# Side-chain preferences of a minibinder against an InsQ/TnpB endonuclease

A leucine beside the amino terminus marked one end of the binding site on the target, an RNA-guided endonuclease of the InsQ/TnpB family from Cyanophyceae. The 79-residue starting minibinder gathered several side chains around this leucine, paired its first strand with two target strands, and faced basic residues with an acidic loop and its third helix. All structures and binding effects described here were computed, not measured.

Target sequence: MLLGFRTQLILNRKQTTLAAQHAGVARHAYNWGLEVCRQALENQQKLPTAIDLHKRLVAEVKKEHRWYYQVSKCAPQHALRNLEQALKRWRGGLGKFPRFKRKGVRDSFYLEGSIRTSGNRIKVPIFGWLRCAELLPVTTPKNVVVSLRA

Starting binder sequence: QRVYIYALVIDEDMTPEDVRRQLEANRPRFVQFFRLGKFGDDGDDDPDEGFNFLGDFLDDFPTIKPVIVEFLRANGLIQ

The two are predicted to dock like this:
Amino acid sequence: MLLGFRTQLILNRKQTTLAAQHAGVARHAYNWGLEVCRQALENQQKLPTAIDLHKRLVAEVKKEHRWYYQVSKCAPQHALRNLEQALKRWRGGLGKFPRFKRKGVRDSFYLEGSIRTSGNRIKVPIFGWLRCAELLPVTTPKNVVVSLRA
Amino acid sequence: QRVYIYALVIDEDMTPEDVRRQLEANRPRFVQFFRLGKFGDDGDDDPDEGFNFLGDFLDDFPTIKPVIVEFLRANGLIQ
């Protein structure tokens, strides 16, 4: 079965804060990784992979930014994979050079793991059951993207 | 503030022909889904930027990815 769905989440205050924290971590990881890659390009060095960036993030960044530990590991990991893909598209002539992300401008993050729908609810890691604005098809997605709009 | 959640589900046993058939059978719905999931990572309205949030997922389905890309290009969602 091929199925795509998008719905609005109805979050309480605690869930709203947690979503904002996830988006903030994803943005910070992306921007940090982009700066590392820009410096590598400026110095005519090989671009690091998402795996290289993740290892360095764990060793250098999370220790100095302990709020990284309050969210799913998927948020920073997928942000770095997205950066790697954006740079690959740029090198292939299929996209523009990535720009730094700004707070509140299309903030998003990934979650993966045990995910399932039931009625107007979706269960995701870290958050648990979340209310949705509409009934959902019965399914078990491997991952989801959560997007914050002003 | 509004918060949205997006999911794309592809059963592992789907062939490229199966995916193409389902995309065409529900073209308006899938066009809307991909258009609504299209957000530039850096705030630009670049069509290719919006597609990025699905990139990791599609890389896990290498035989399906070309079919999705073909559909997106045919409907003006990417170059």

Each design was compared with its parent, the best design up to that point.

## Helix 2 and the target's amino terminus

The first design replaced G37, a residue of binder helix 2 without a lasting target contact, with phenylalanine. The G37F variant was predicted to bind about as tightly as the parent and was set aside. The ring reached target V145 and the binder's acidic loop gained salt bridges, but these additions apparently brought no net benefit.

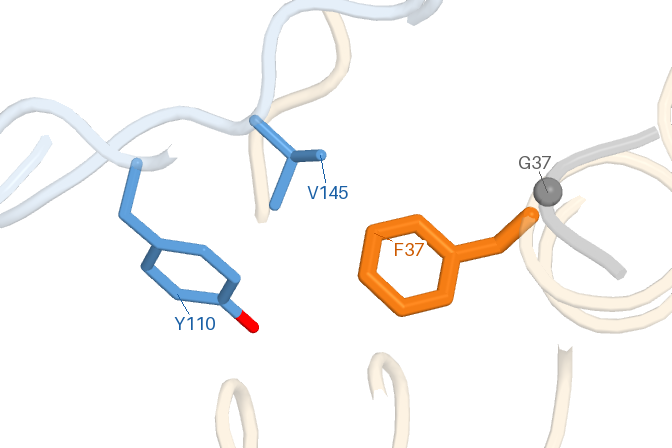
G37F is shown with target Y110 and V145, with the old residue in gray, the new side chain in orange and target residues in blue. Each close-up shows one of several predicted models, with close polar atoms joined by dashes; the text counts only contacts that most of the models share.

In binder strand 1, I10 rested against L2, the target's amino-terminal leucine. I10P seemed to leave predicted affinity intact, and the parent was retained. Proline still touched L2, suggesting that its nonpolar ring could stand in for isoleucine.

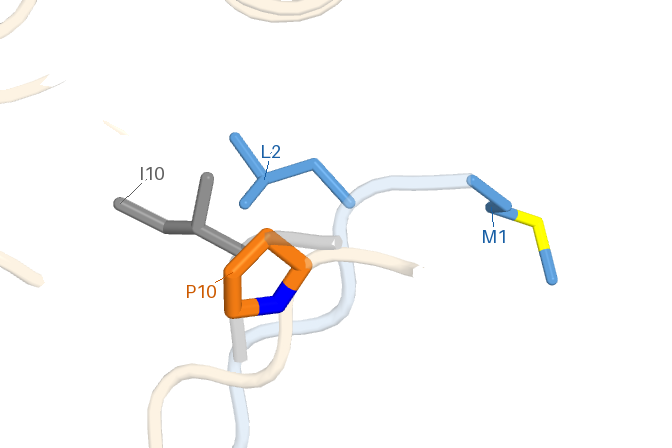
I10P is shown beside target M1 and L2.

L23W enlarged a residue of binder helix 1 that also met target L2. Modelled binding held, and the parent stayed unchanged. Tryptophan made no persistent target contact, so direct packing from this position appeared dispensable.

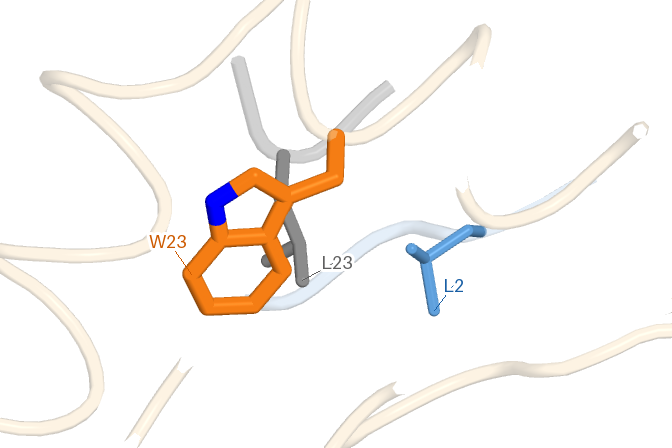
L23W is shown with target L2.

The next design combined I10P, beside target L2, with D60G, which removed a helix 3 aspartate that had no stable target partner. The complex was predicted to be tighter, and this design became the parent. P10 kept its contact, G60 grazed target N143, and binder R2 and R29 gained hydrogen bonds to the target backbone. Because I10P alone had been neutral, the gain probably came from D60G or the combination, perhaps through added backbone freedom in helix 3.

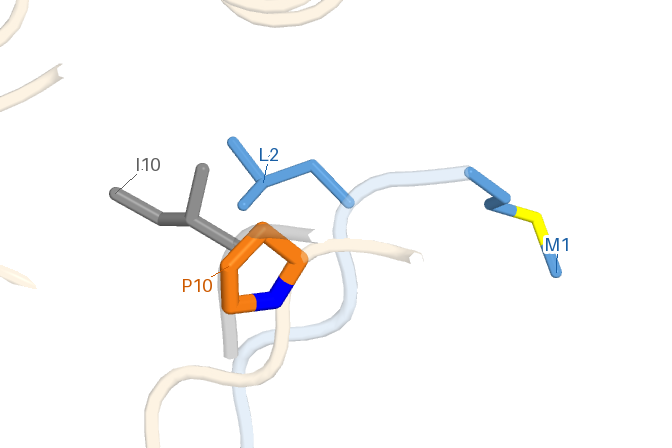
I10P, one replacement of the pair, is shown with target M1 and L2.

L23N exchanged the binder leucine lying against target L2 for a small polar residue. It seemed to diminish predicted affinity severely and was rejected. No reliable bound arrangement emerged. Since tryptophan had been tolerated without steadily touching the target, this position probably needed a hydrophobic side chain to support the binder's own fold.

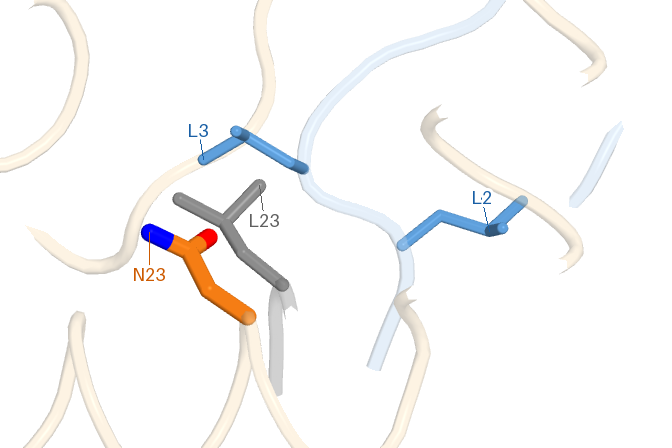
L23N is shown near target L2 and L3.

## The paired strand and the binder's loops

I5M altered a strand residue that hydrogen-bonded to the backbone of target T7 and nestled among target L9, I122, V144 and V146. Computed binding was essentially unchanged, and isoleucine was kept. Methionine preserved the backbone bond and traded target V146 for V124, as might be expected of a flexible chain adapting to a hydrophobic pocket.

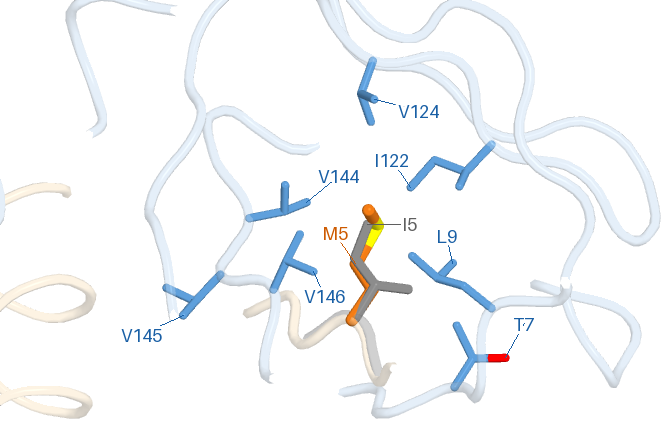
I5M is shown among target T7, L9, I122, V124, V144 and V146.

D11E lengthened a binder loop residue that lay against target M1 and hydrogen-bonded to its backbone. The variant was predicted to bind as tightly as the parent and was not adopted. Glutamate reproduced these interactions, so the extra methylene appeared to matter little.

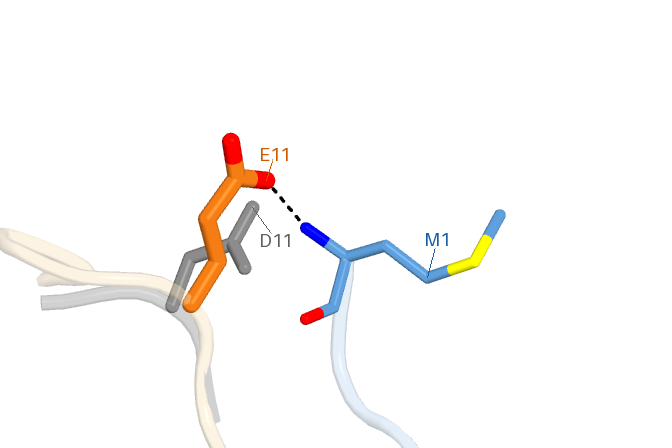
D11E is shown beside target M1.

In the binder's acidic loop, D44 formed a salt bridge with target R106. D44N seemed to preserve modelled affinity, and the parent stood. The neutral amide only brushed R106, suggesting that the bridge had contributed little, as is common for ion pairs exposed to water.

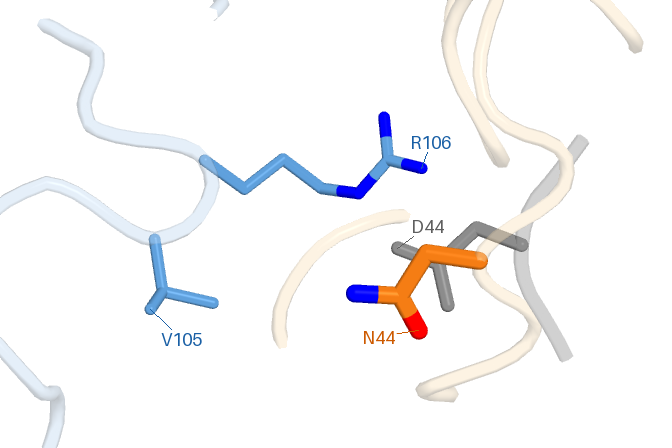
D44N is shown with target V105 and R106.

D46R reversed the charge of a loop residue that paired with target R99 and R106. Predicted binding held, and the replacement was not carried forward. Arginine lay along target K96 and R99 and hydrogen-bonded to the backbone of target F97. These contacts, with a new bridge from binder D59 to target R81, may have offset the lost ion pairs and the repulsion from R99.

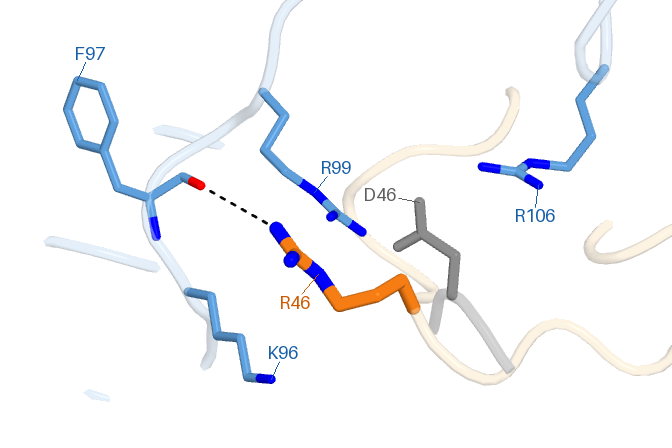
D46R is shown with target K96, F97, R99 and R106.

I5Y and D42W were introduced together, the first in the pocket lined by target L9 and I122, the second at a salt bridge to target R149. The complex was predicted to be far weaker than the parent's, and both were discarded. The binder could not be placed with confidence. Tyrosine may have overfilled a pocket that accepted methionine, but the tryptophan could also have been responsible.

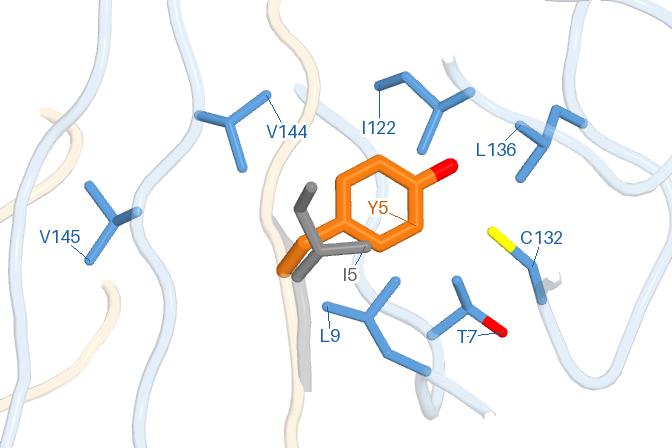
I5Y, one replacement of the pair, is shown among target T7, L9, I122 and V144.

Binder V9 paired with the backbone of target L3 and touched target P141. V9M seemed to lower computed affinity and was dropped. Methionine kept both interactions and also reached target L3, F5 and T139 through packing, so lost contacts did not explain the result. The strand may have preferred a compact, β-branched residue.

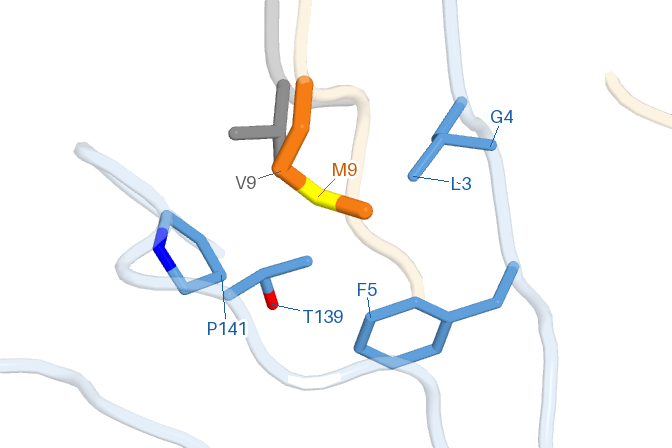
V9M is shown with target L3, F5, T139 and P141.

Y6F removed the hydroxyl from a strand tyrosine that lay against target R6, hydrogen-bonded to it, and paired with the backbone of target V145. Binding was predicted to hold, and tyrosine remained. Phenylalanine retained the packing and backbone pairing, which implied that the hydrogen bond to R6 was expendable.

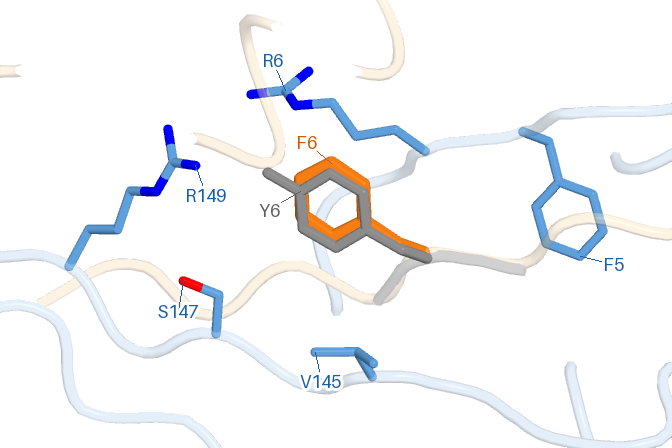
Y6F is shown with target R6, V145 and S147.

## Helix 3, the strand and the amino-terminal contacts

N52L placed a nonpolar residue in binder helix 3, where asparagine had touched target N82. The variant was expected to bind about as tightly as the parent and was not kept. Leucine found no lasting partner on the target, suggesting that the original contact was worth little in this parent.

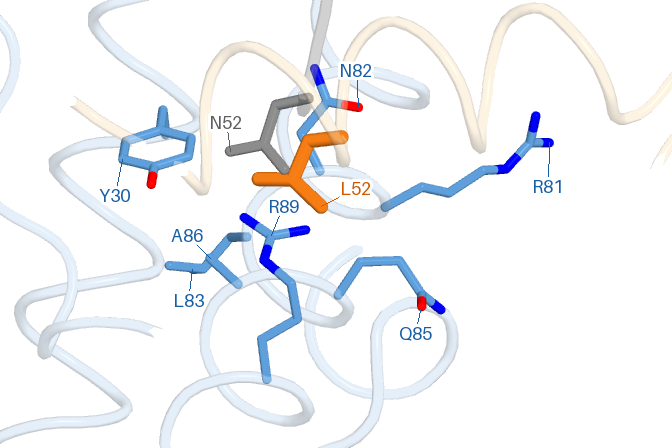
N52L is shown near target N82, Q85, A86 and R89.

Y4H and E49H were made together. Binder Y4 had lain across target R6, Q8 and R149, while binder E49 touched target R106. The pair seemed to diminish predicted affinity and was rejected. H4 kept its backbone pairing and hydrogen-bonded to target R6 but lost R149, and H49 scarcely reached target K101. Either the smaller ring or the loss of negative charge near a basic surface could have accounted for the decline.

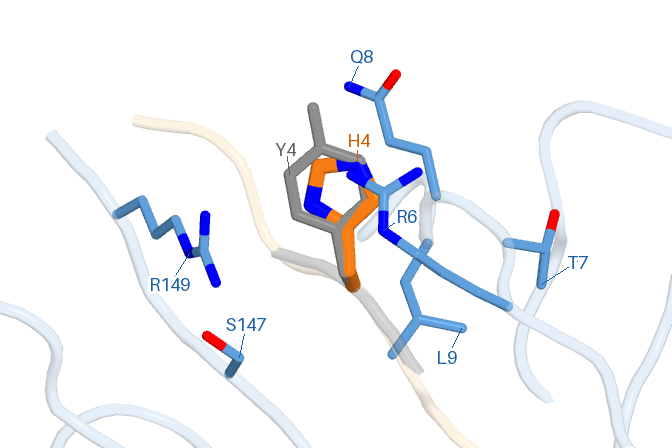
Y4H, one replacement of the pair, is shown with target R6, T7, Q8, S147 and R149.

M14W enlarged a binder loop residue that contacted target M1 and L2. Modelled binding worsened, so methionine stayed. Tryptophan touched only M1, and binder D11 lost its hydrogen bonds to that residue, while binder Q22 no longer rested against it. The rigid indole probably disturbed the fit around the target's amino terminus.

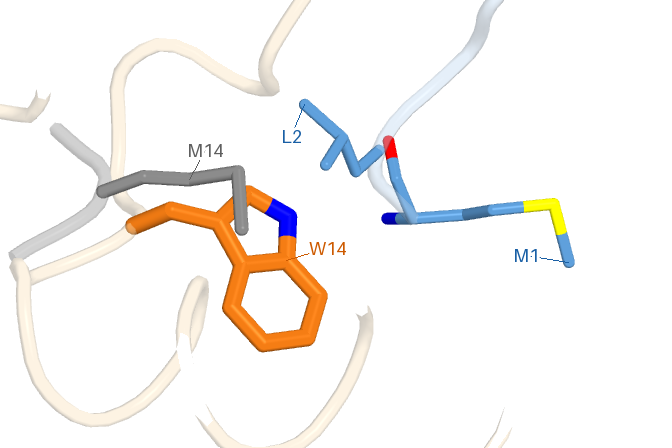
M14W is shown beside target M1 and L2.

D56V replaced a helix 3 aspartate that hydrogen-bonded to target N82 and lay against target Y110 and V145. The complex was predicted to be tighter, and the variant became the parent. Valine settled against target R81 and N82, while binder N52 shifted to target Q85 and A86. Removing a carboxylate from partly nonpolar surroundings may have lowered the cost of shedding water.

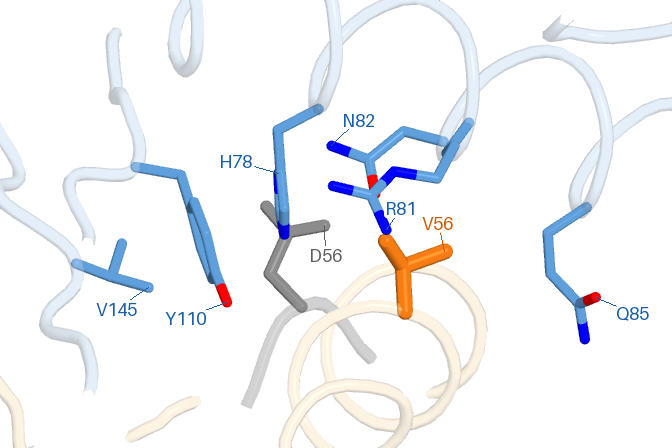
D56V is shown with target R81, N82, Q85, Y110 and V145.

Binder A7 paired with the backbone of target F5 and fitted against both F5 and target P141. A7V seemed to reduce computed affinity and was not retained. Valine kept the same partners, but binder V9 lost its contact with target T139. The added methyl groups may have crowded a space suited to alanine.

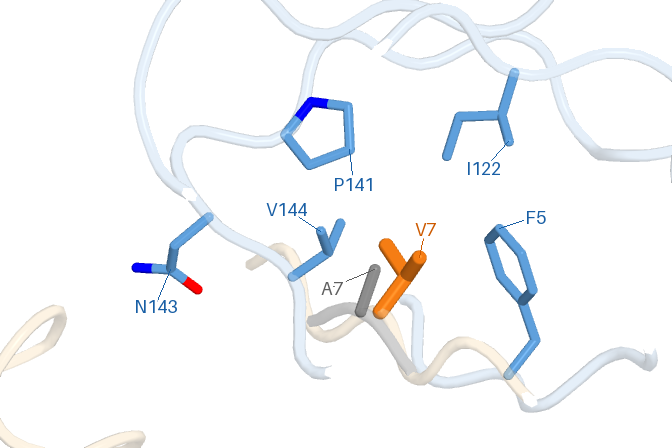
A7V is shown with target F5, I122, P141 and V144.

F53E put an acid in place of a helix 3 ring that rested on target V145. Predicted binding improved, and the replacement was kept. Glutamate met target N82 and formed a salt bridge with target K101. Binder K38 and N52 gained hydrogen bonds to the target, although binder D48 lost its hold on target R89, G95 and K96. A better charge match probably contributed, but its effect could not be separated from this wider rearrangement.

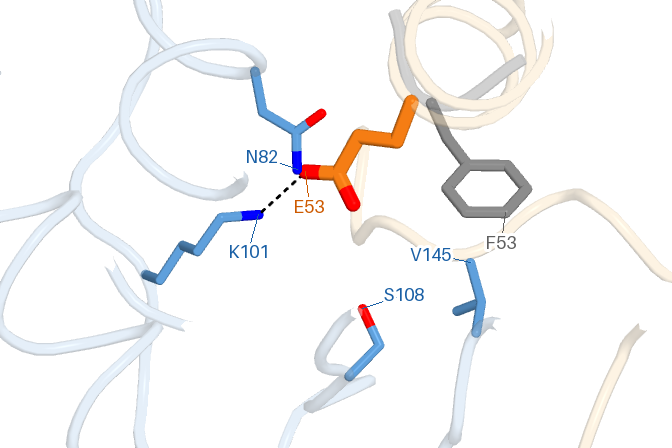
F53E is shown with target N82, K101, S108 and V145.

## The interface as a whole

The best design carried I10P, F53E, D56V and D60G. It was predicted to bind far better than the starting design, and its interface was modelled with confidence.

Final binder sequence: QRVYIYALVPDEDMTPEDVRRQLEANRPRFVQFFRLGKFGDDGDDDPDEGFNELGVFLDGFPTIKPVIVEFLRANGLIQ

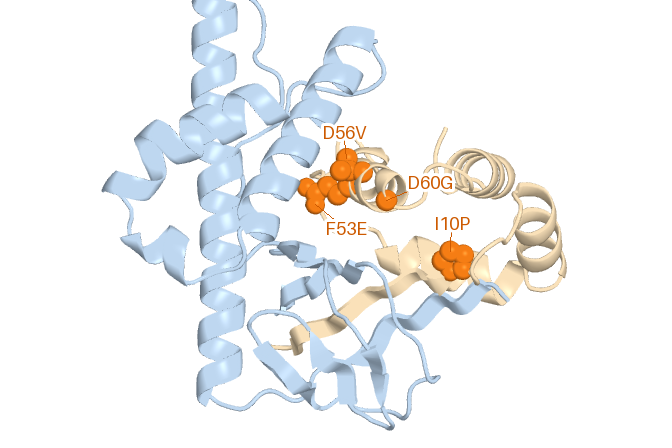
The final complex is shown with the target in pale blue, the binder in pale orange and the side chains that differ from the start as orange spheres.

The predictions favored a binder strand paired by its backbone with both target strands and carrying closely fitted side chains. These were isoleucine or methionine at position 5, an aromatic ring at 6 against target R6, alanine at 7 and valine at 9. Larger residues at 7 and 9 were disfavored. So were designs containing H4 or Y5, although neither replacement was tested alone.

Around target M1 and L2, the models accepted isoleucine or proline at binder position 10 and either acid at 11. They favored methionine over tryptophan at 14 and a hydrophobic residue at 23, where asparagine was strongly penalized.

In binder helix 3, the predictions favored glutamate at 53 near target K101, valine at 56 against target R81 and N82, and probably glycine at 60. The loop charges at 44 and 46 were individually dispensable. Negative charge was thus predicted to help only where it was well placed, and added bulk was best avoided where the strand already fitted closely.